Q: The target is an OmpA family protein from Bacteroidota: MKKQAFAAAFLAGALVLSSCGASNAIKGAGIGAGAGALIGAGIGRVAGNTAIGAAIGGVIGGTAGTLIGKKMDKQKKELEKDVKDAKIESINDGQAIRVTFDSGILFATSSSSLSAASQTTLRKFAANLAEHSQTDLLIVGHTDNTGNDRINDPLSYNRAESVRNFLAGQGIASSRIKVEGKGSHEPVADNSTAAGRRENRRVEVYILPSKDMVKAAQDGTLK

The starting minibinder is: QSEEEFRAELLAAVLARSSPRLGRYLTTLLRARTAEEALAAGEALRADPEAFKEFGEMIRENKEIRRGFAEFFYMVGAMRFFEGLFDEIDYRQ

Structure prediction before any mutation:
């Protein structure tokens, strides 16, 4: 059976390939809109990523901030020992951690499924997260620019969701985890080269102090 | 638009630009229903240096066809494979 819609969609696909950017160009603003904590100190000009800026918040000062930083330093050191297939960085004046996984290592060739090797790594990561239960997680997926926004946006989200689902299956409470996909909108390297595209194909996990950690730090009960 | 219609239209577009040799590989590939079938067909294409060079030229020269293949591989659940394949084409320039 011949469908007129597909022939029209192919012609519109040719037209869409030439003109489909208009409706997809708006997605970043809607996806990135966070809660009312719009800008924290030192990150107020994080261009194009309002949701990550809102999730990080500002730098926490005083004794509470020092205690949080010390807690995060300990966790980062443990992660560097146990989670060797990821880049682990201190951010927000040492009060948060960014863990970056290469999607080419993380996922099996034929699916969005995690590779057996990456599952071993993520079990160690989950064990660390369980020992540091007063943290919240933001998992952000990214692609290179090989496809268009229509596939890159859901692909990036699905890859981040696979990591969340694995961590949840390891006992990390779903209430601790938020997931976002940024498609190809936040490159960290040159998409015109294979090496740059590999760097852009990544999943980032932001480890952030929870409200409970902040309260414990302010109350002097943070262990 | 159905997956069958998308496949048929992409195939027609690439066959208009393909040698008979490359066209046979692409016909097999675009009929794949699973990631495993797409991977097998893509590996067969990669293993033929003459056809793979021609495919690489097509993909580099025509962004819309490249994006069509990206959509195809996404649809069958093998986008990770296509990302690697495109990196290899780029390297062989």
């Amino acid at each position: 059976m011949k469908k007129q819609a597909f022939a029209a969609a192919f012609l519109a696909g040719a037209l869409v390939l030439s003109s489909c950017g208009a409706s997809n160009a708006i997605k970043g603003a809607g996806i990135g809109a966070g809660a009312g904590a719009l800008i924290g100190a030192g990150i107020g000009r994080v261009a194009g990523n309002t949701a990550i800026g809102a999730a990080i918040g500002g730098v926490i000062g005083g004794t509470a901030g020092t205690l949080i930083g010390k807690k995060m330093d300990k966790q980062k050191k443990e992660l560097e020992k146990d989670v060797k297939d990821a880049k682990i960085e201190s951010i927000n004046d040492g009060q948060a951690i960014r863990v970056t996984f290469d999607s080419g290592i993380l996922f099996a060739t034929s699916s969005s499924s995690l590779s057996a090797a990456s599952q071993t790594t993520l079990r160690k990561f989950a064990a660390n997260l369980a020992e540091h239960s007063q943290t919240d997680l933001l998992i952000v997926g990214h692609t290179d620019n090989t496809g268009n926004d229509r596939i890159n946006d859901p692909l990036s989200y699905n890859r981040a969701e696979s990591v969340r689902n694995f961590l949840a299956g390891q006992g990390i409470a779903s209430s601790r985890i938020k997931v976002e996909g940024k498609g190809s909108h936040e490159p960290v390297a040159d998409n015109s080269t294979a090496a740059g595209r590999r760097e852009n194909r990544r999943v980032e996990v932001y480890i952030l102090p929870s409200k409970d950690m902040v309260k414990a730090a302010q109350d002097g009960t943070l262990k | 638009q159905s997956e069958e219609e998308f496949r048929a239209e992409l195939l027609a577009a690439v066959l208009a630009r393909s040698s008979p040799r490359l066209g046979r590989y692409l016909t097999t590939l675009l009929r794949a229903r699973t990631a495993e079938e797409a991977l097998a067909a893509g590996e067969a294409l990669r293993a033929d240096p003459e056809a793979f060079k021609e495919f690489g030229e097509m993909i580099r020269e025509n962004k819309e066809i490249r994006r069509g293949f990206a959509e195809f591989f996404y649809m069958v659940g093998a986008m990770r494979f296509f990302e690697g394949l495109f990196d290899e084409i780029d390297y062989r320039q």

How does it sit?

A: Mainly through helices 5 and 6, which meet the target's loops around T109 and T146 and an arginine-rich surface beside them. The structures, and every verdict on binding, are computed rather than measured.

Q: What's the binding verdict on R80E in the binder?

A: Favorable: stronger predicted binding. In helix 6, R80 hydrogen-bonds to the target backbone at G104 and F107. In a shifted pose, glutamate instead bonds to the backbone of target S111 and forms a salt bridge with target R159. Removing a positive charge near that arginine while staying polar may be what helps. This mutant becomes the current lead.

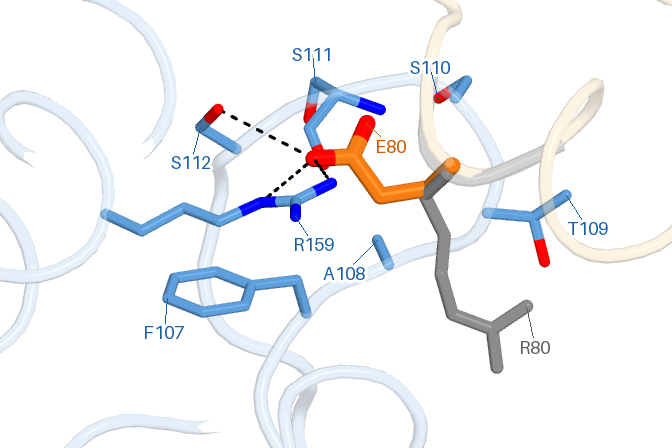
R80E, with the old side chain gray, the new one orange and target residues, including F107, S111 and R159, blue. These views use one predicted model apiece and draw its polar contacts as dashes; some don't hold up in repeat predictions, and the text doesn't count them.

Q: Could D90V cost the binder some of its grip?

A: Yes, the predicted grip loosens greatly. D90, in helix 6, forms a salt bridge with target R197, which valine only grazes. Losing that charge pairing is the likely cause, and D90 stays.

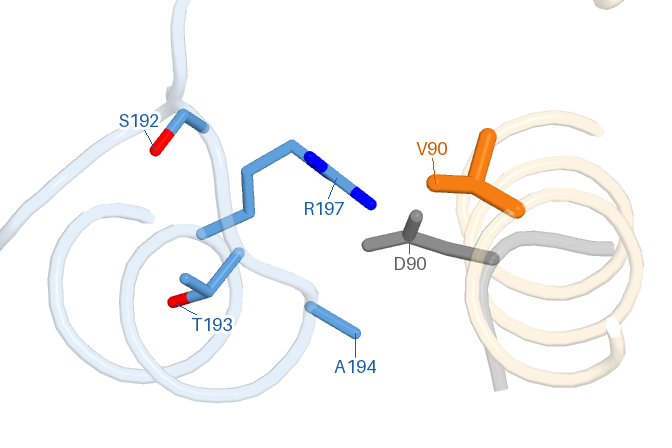
D90V beside target A194 and R197.

Q: Tell me whether R67V affects binding.

A: It seems to: modelled binding improves. R67, in helix 5, just brushes target T146, whereas valine rests against target N148. The pose shifts, and binder R66 gains hydrogen bonds to the target backbone at N145 and T146, so the smaller, uncharged neighbor may let the helix settle against this loop. V67 joins E80 in the current lead.

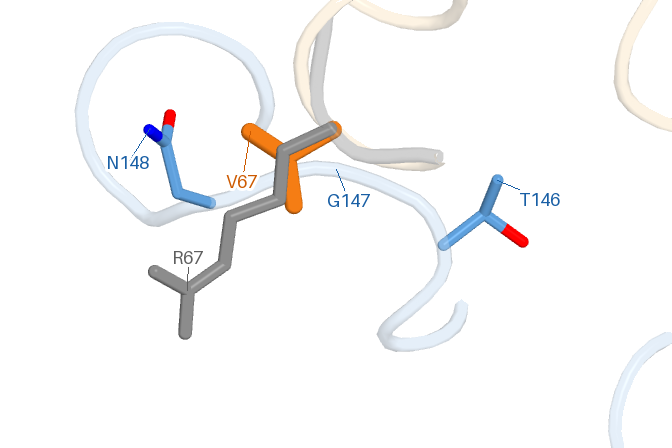
R67V near target T146, G147 and N148, with the old binder overlaid on the new pose.

Q: Is the Y91E mutant worth synthesizing if my goal is tighter binding?

A: Yes, likely worth it: it is predicted to bind better. Glutamate keeps tyrosine's contact with target A194 and adds a salt bridge from helix 6 to target R198, which binder D87 now pairs with too. Another acid apparently suits this basic patch, and the substitution is carried forward.

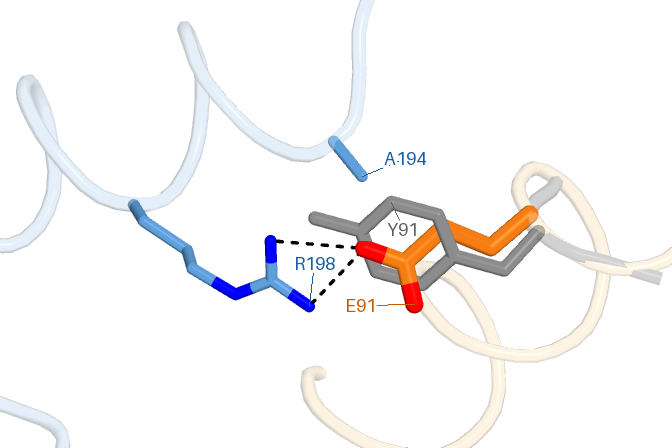
Y91E by target A194 and R198, with the old binder overlaid on the new pose.

Q: What's the verdict on E83N?

A: Unfavorable: weaker computed binding than the current lead. E83, in helix 6, pairs with target R159, though it also lies near the like-charged target D144. Asparagine still touches target R201 but loses the salt bridge, and binder R66 loses its backbone bonds. Those losses seem to outweigh any relief from repulsion.

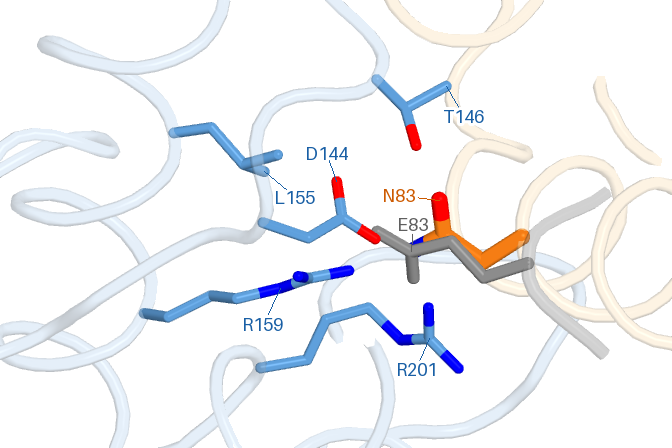
E83N among target D144, R159 and R201.

Q: Could E80Q loosen the binder's hold?

A: No, the predicted hold stays about the same. Glutamine gives up the salt bridge with target R159 but hydrogen-bonds to the target backbone at G104 and F107. A neutral polar group can apparently stand in for the acid. The current lead keeps E80.

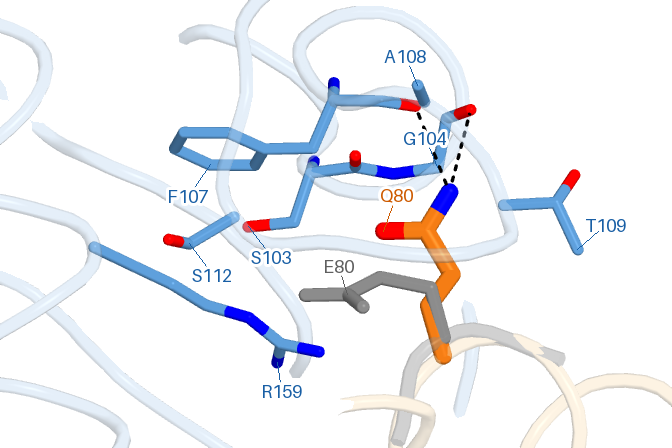
E80Q with target G104, F107, T109 and R159.

Q: Does M75L affect how the binder binds?

A: It doesn't appear to in the predictions. Neither side chain at this helix 5 position makes lasting contact with the target, which probably explains the indifference. M75 stays.

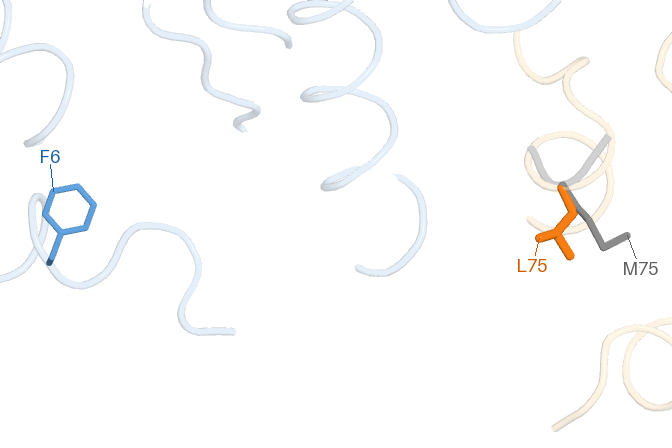
M75L shown with target F6.

Q: Is R66T worth making for tighter binding?

A: No, it is expected to bind far worse. Arginine reaches from helix 5 to hydrogen-bond with the backbone of target N145 and T146. Threonine, presumably too short, finds no stable partner. The pose shifts, and binder V67, A70 and M79 also lose their contacts with that loop, suggesting that R66 anchors the region.

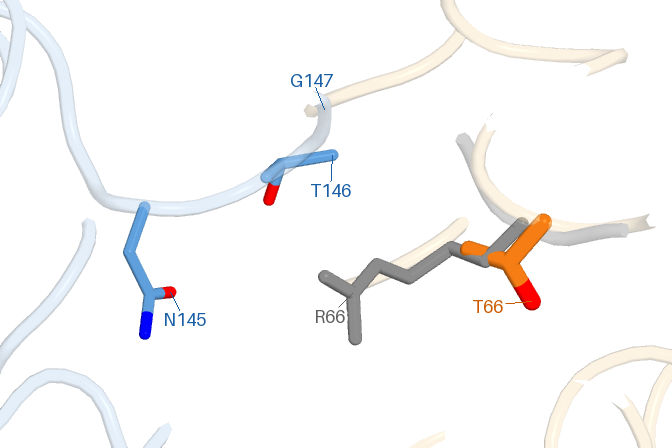
R66T beside target N145, T146 and G147.

Q: How does the verdict fall on E80I?

A: Very unfavorable: much weaker predicted binding. Glutamate lies against target F107 and pairs with target R159, but this mutant cannot be placed reliably, so its contacts are unknown. A branched hydrocarbon may fit poorly among the polar groups there.

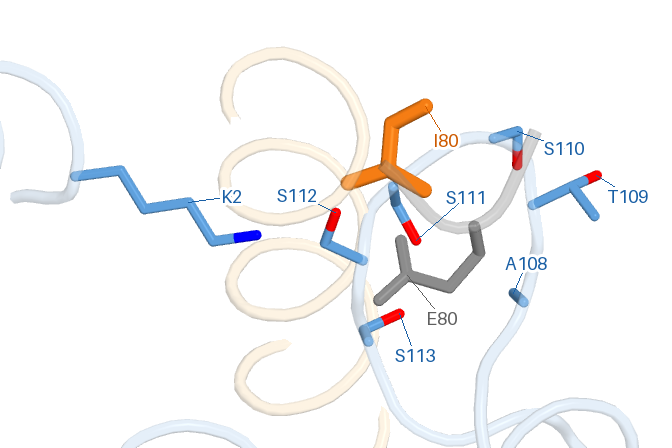
E80I laid onto the earlier design's pose, near target T109, S110 and S111.

Q: Could M79Q cost some grip?

A: Yes, the modelled grip loosens. Methionine in helix 6 nestles against target T146 and L155, while glutamine keeps only L155. Binder G77 and F81 gain backbone hydrogen bonds to the target, but these apparently cannot make up for the lost nonpolar packing.

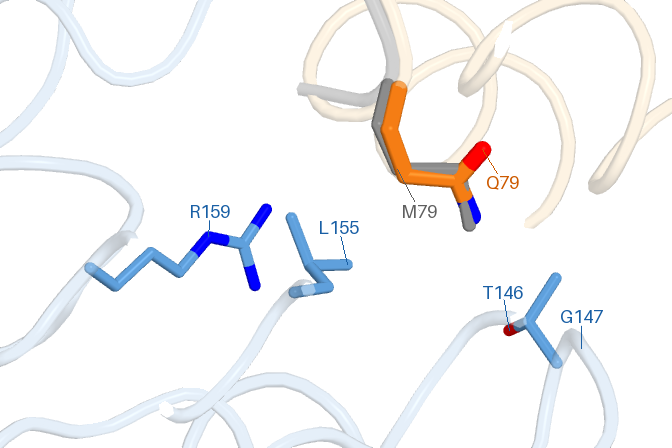
M79Q with target T146 and L155.

Q: Tell me whether Y74V changes binding.

A: It doesn't appear to: computed binding is similar. Tyrosine in helix 5 lies against target I151 and L155, and valine retains just L155 in a shifted pose. The aromatic ring seems dispensable, though the current lead keeps it.

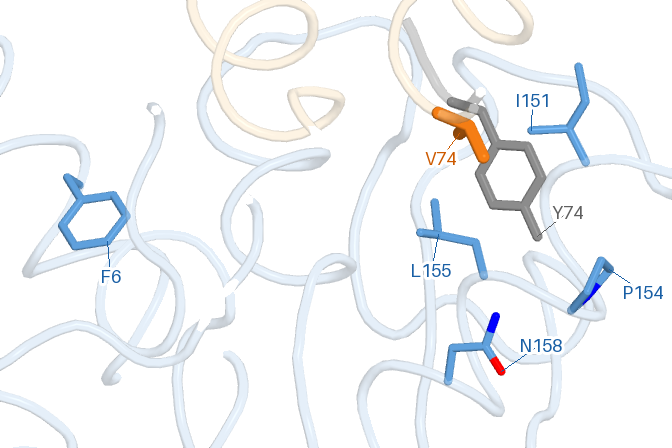
Y74V near target I151, P154 and L155.

Q: Would Q1M be worth synthesizing for a tighter binder?

A: Probably not; predicted binding looks unchanged. Glutamine at the binder's N-terminus only skims target F10, and methionine holds no persistent contact, so little seems to be at stake.

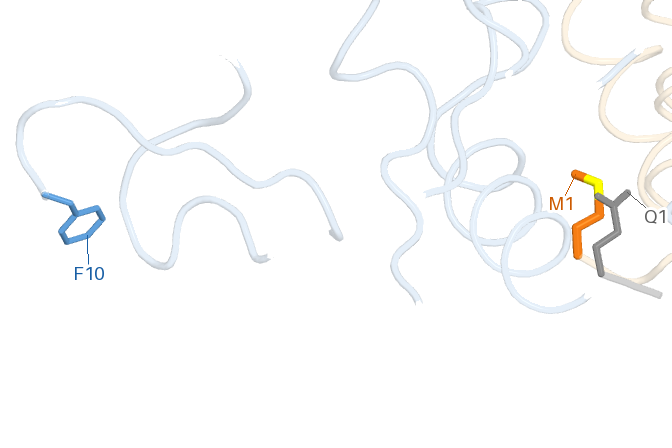
Q1M shown with target F10.

Q: What's the binding verdict on E83S?

A: Unfavorable: binding is predicted to weaken. Like asparagine, serine keeps contact with target R201 but forfeits the salt bridge to target R159. The pose shifts, and binder R66 loses its bond to target N145. Both substitutions point to a need for glutamate's charge or reach.

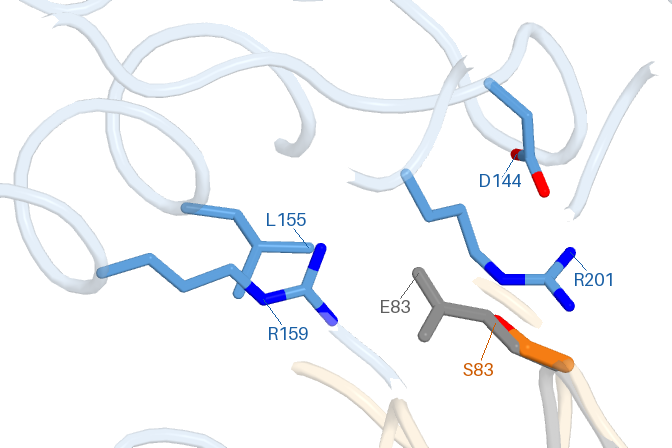
E83S among target D144, R159 and R201.

Q: Could G77H weaken the grip?

A: No, the computed grip stays much as before. In the loop between helices 5 and 6, glycine lightly brushes target S111 and S112, and histidine does no more with target S110 and S111. The added side chain seems to find little to hold, and G77 stays.

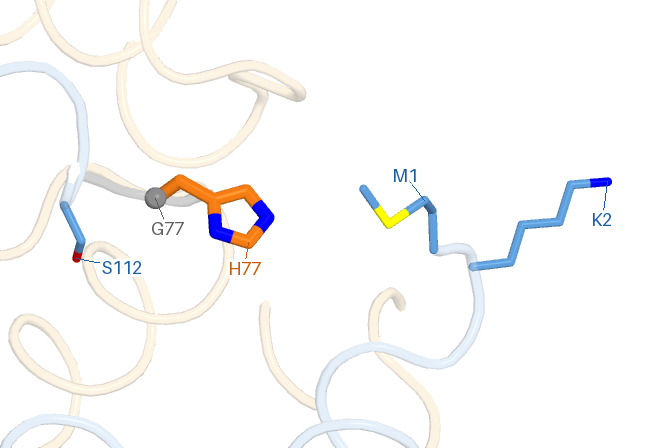
G77H with target M1, K2 and S112.

Q: Does E80M affect binding?

A: It seems to: predicted binding weakens sharply. No trustworthy pose emerges to show what replaces glutamate's contacts with target F107 and R159. Since flexible methionine fares badly too, while glutamine is tolerated, lost polarity is a likelier explanation at this position than branching.

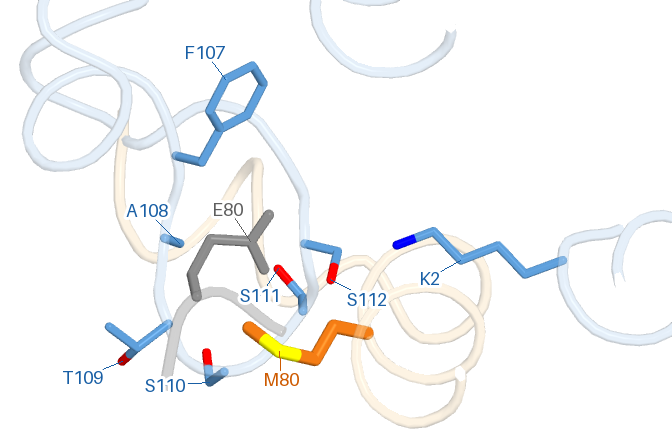
E80M laid onto the earlier design's pose, near target F107, T109 and S111.

Q: Which design ranks best overall?

A: The one carrying R67V, R80E and Y91E, which has a confidently modelled interface and is predicted to bind far better than the start: QSEEEFRAELLAAVLARSSPRLGRYLTTLLRARTAEEALAAGEALRADPEAFKEFGEMIRENKEIRVGFAEFFYMVGAMEFFEGLFDEIDERQ

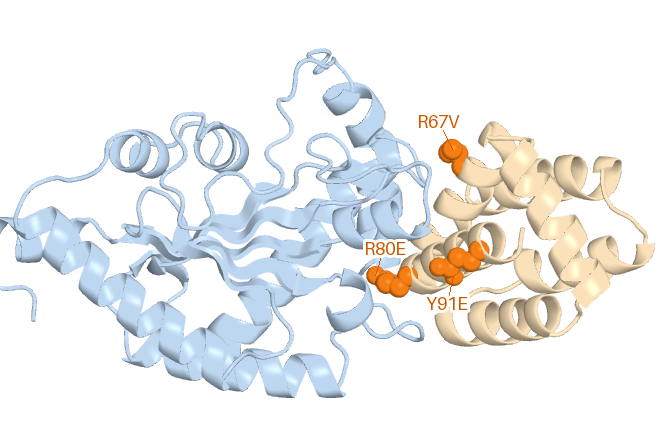
The whole complex, with the target pale blue, the binder pale orange and side chains that differ from the start as orange spheres.

Q: What does this target want from a binder?

A: The predictions favor acids along helix 6 facing the target's arginines: binder E83 with R159, D90 with R197, and E91 with R198, supported by binder D87. Binder position 80 does best with glutamate or glutamine. At the target's loop from N145 to N148, they favor a binder with a long hydrogen-bond donor at 66, a compact nonpolar residue at 67 and methionine's packing at 79.

They disfavor arginine at binder positions 67 and 80, hydrophobic residues at 80, a polar replacement for M79, shortening R66, and removing the acid at 83 or 90. Binder positions 1, 74, 75 and 77 look tolerant, though each is judged on a single substitution.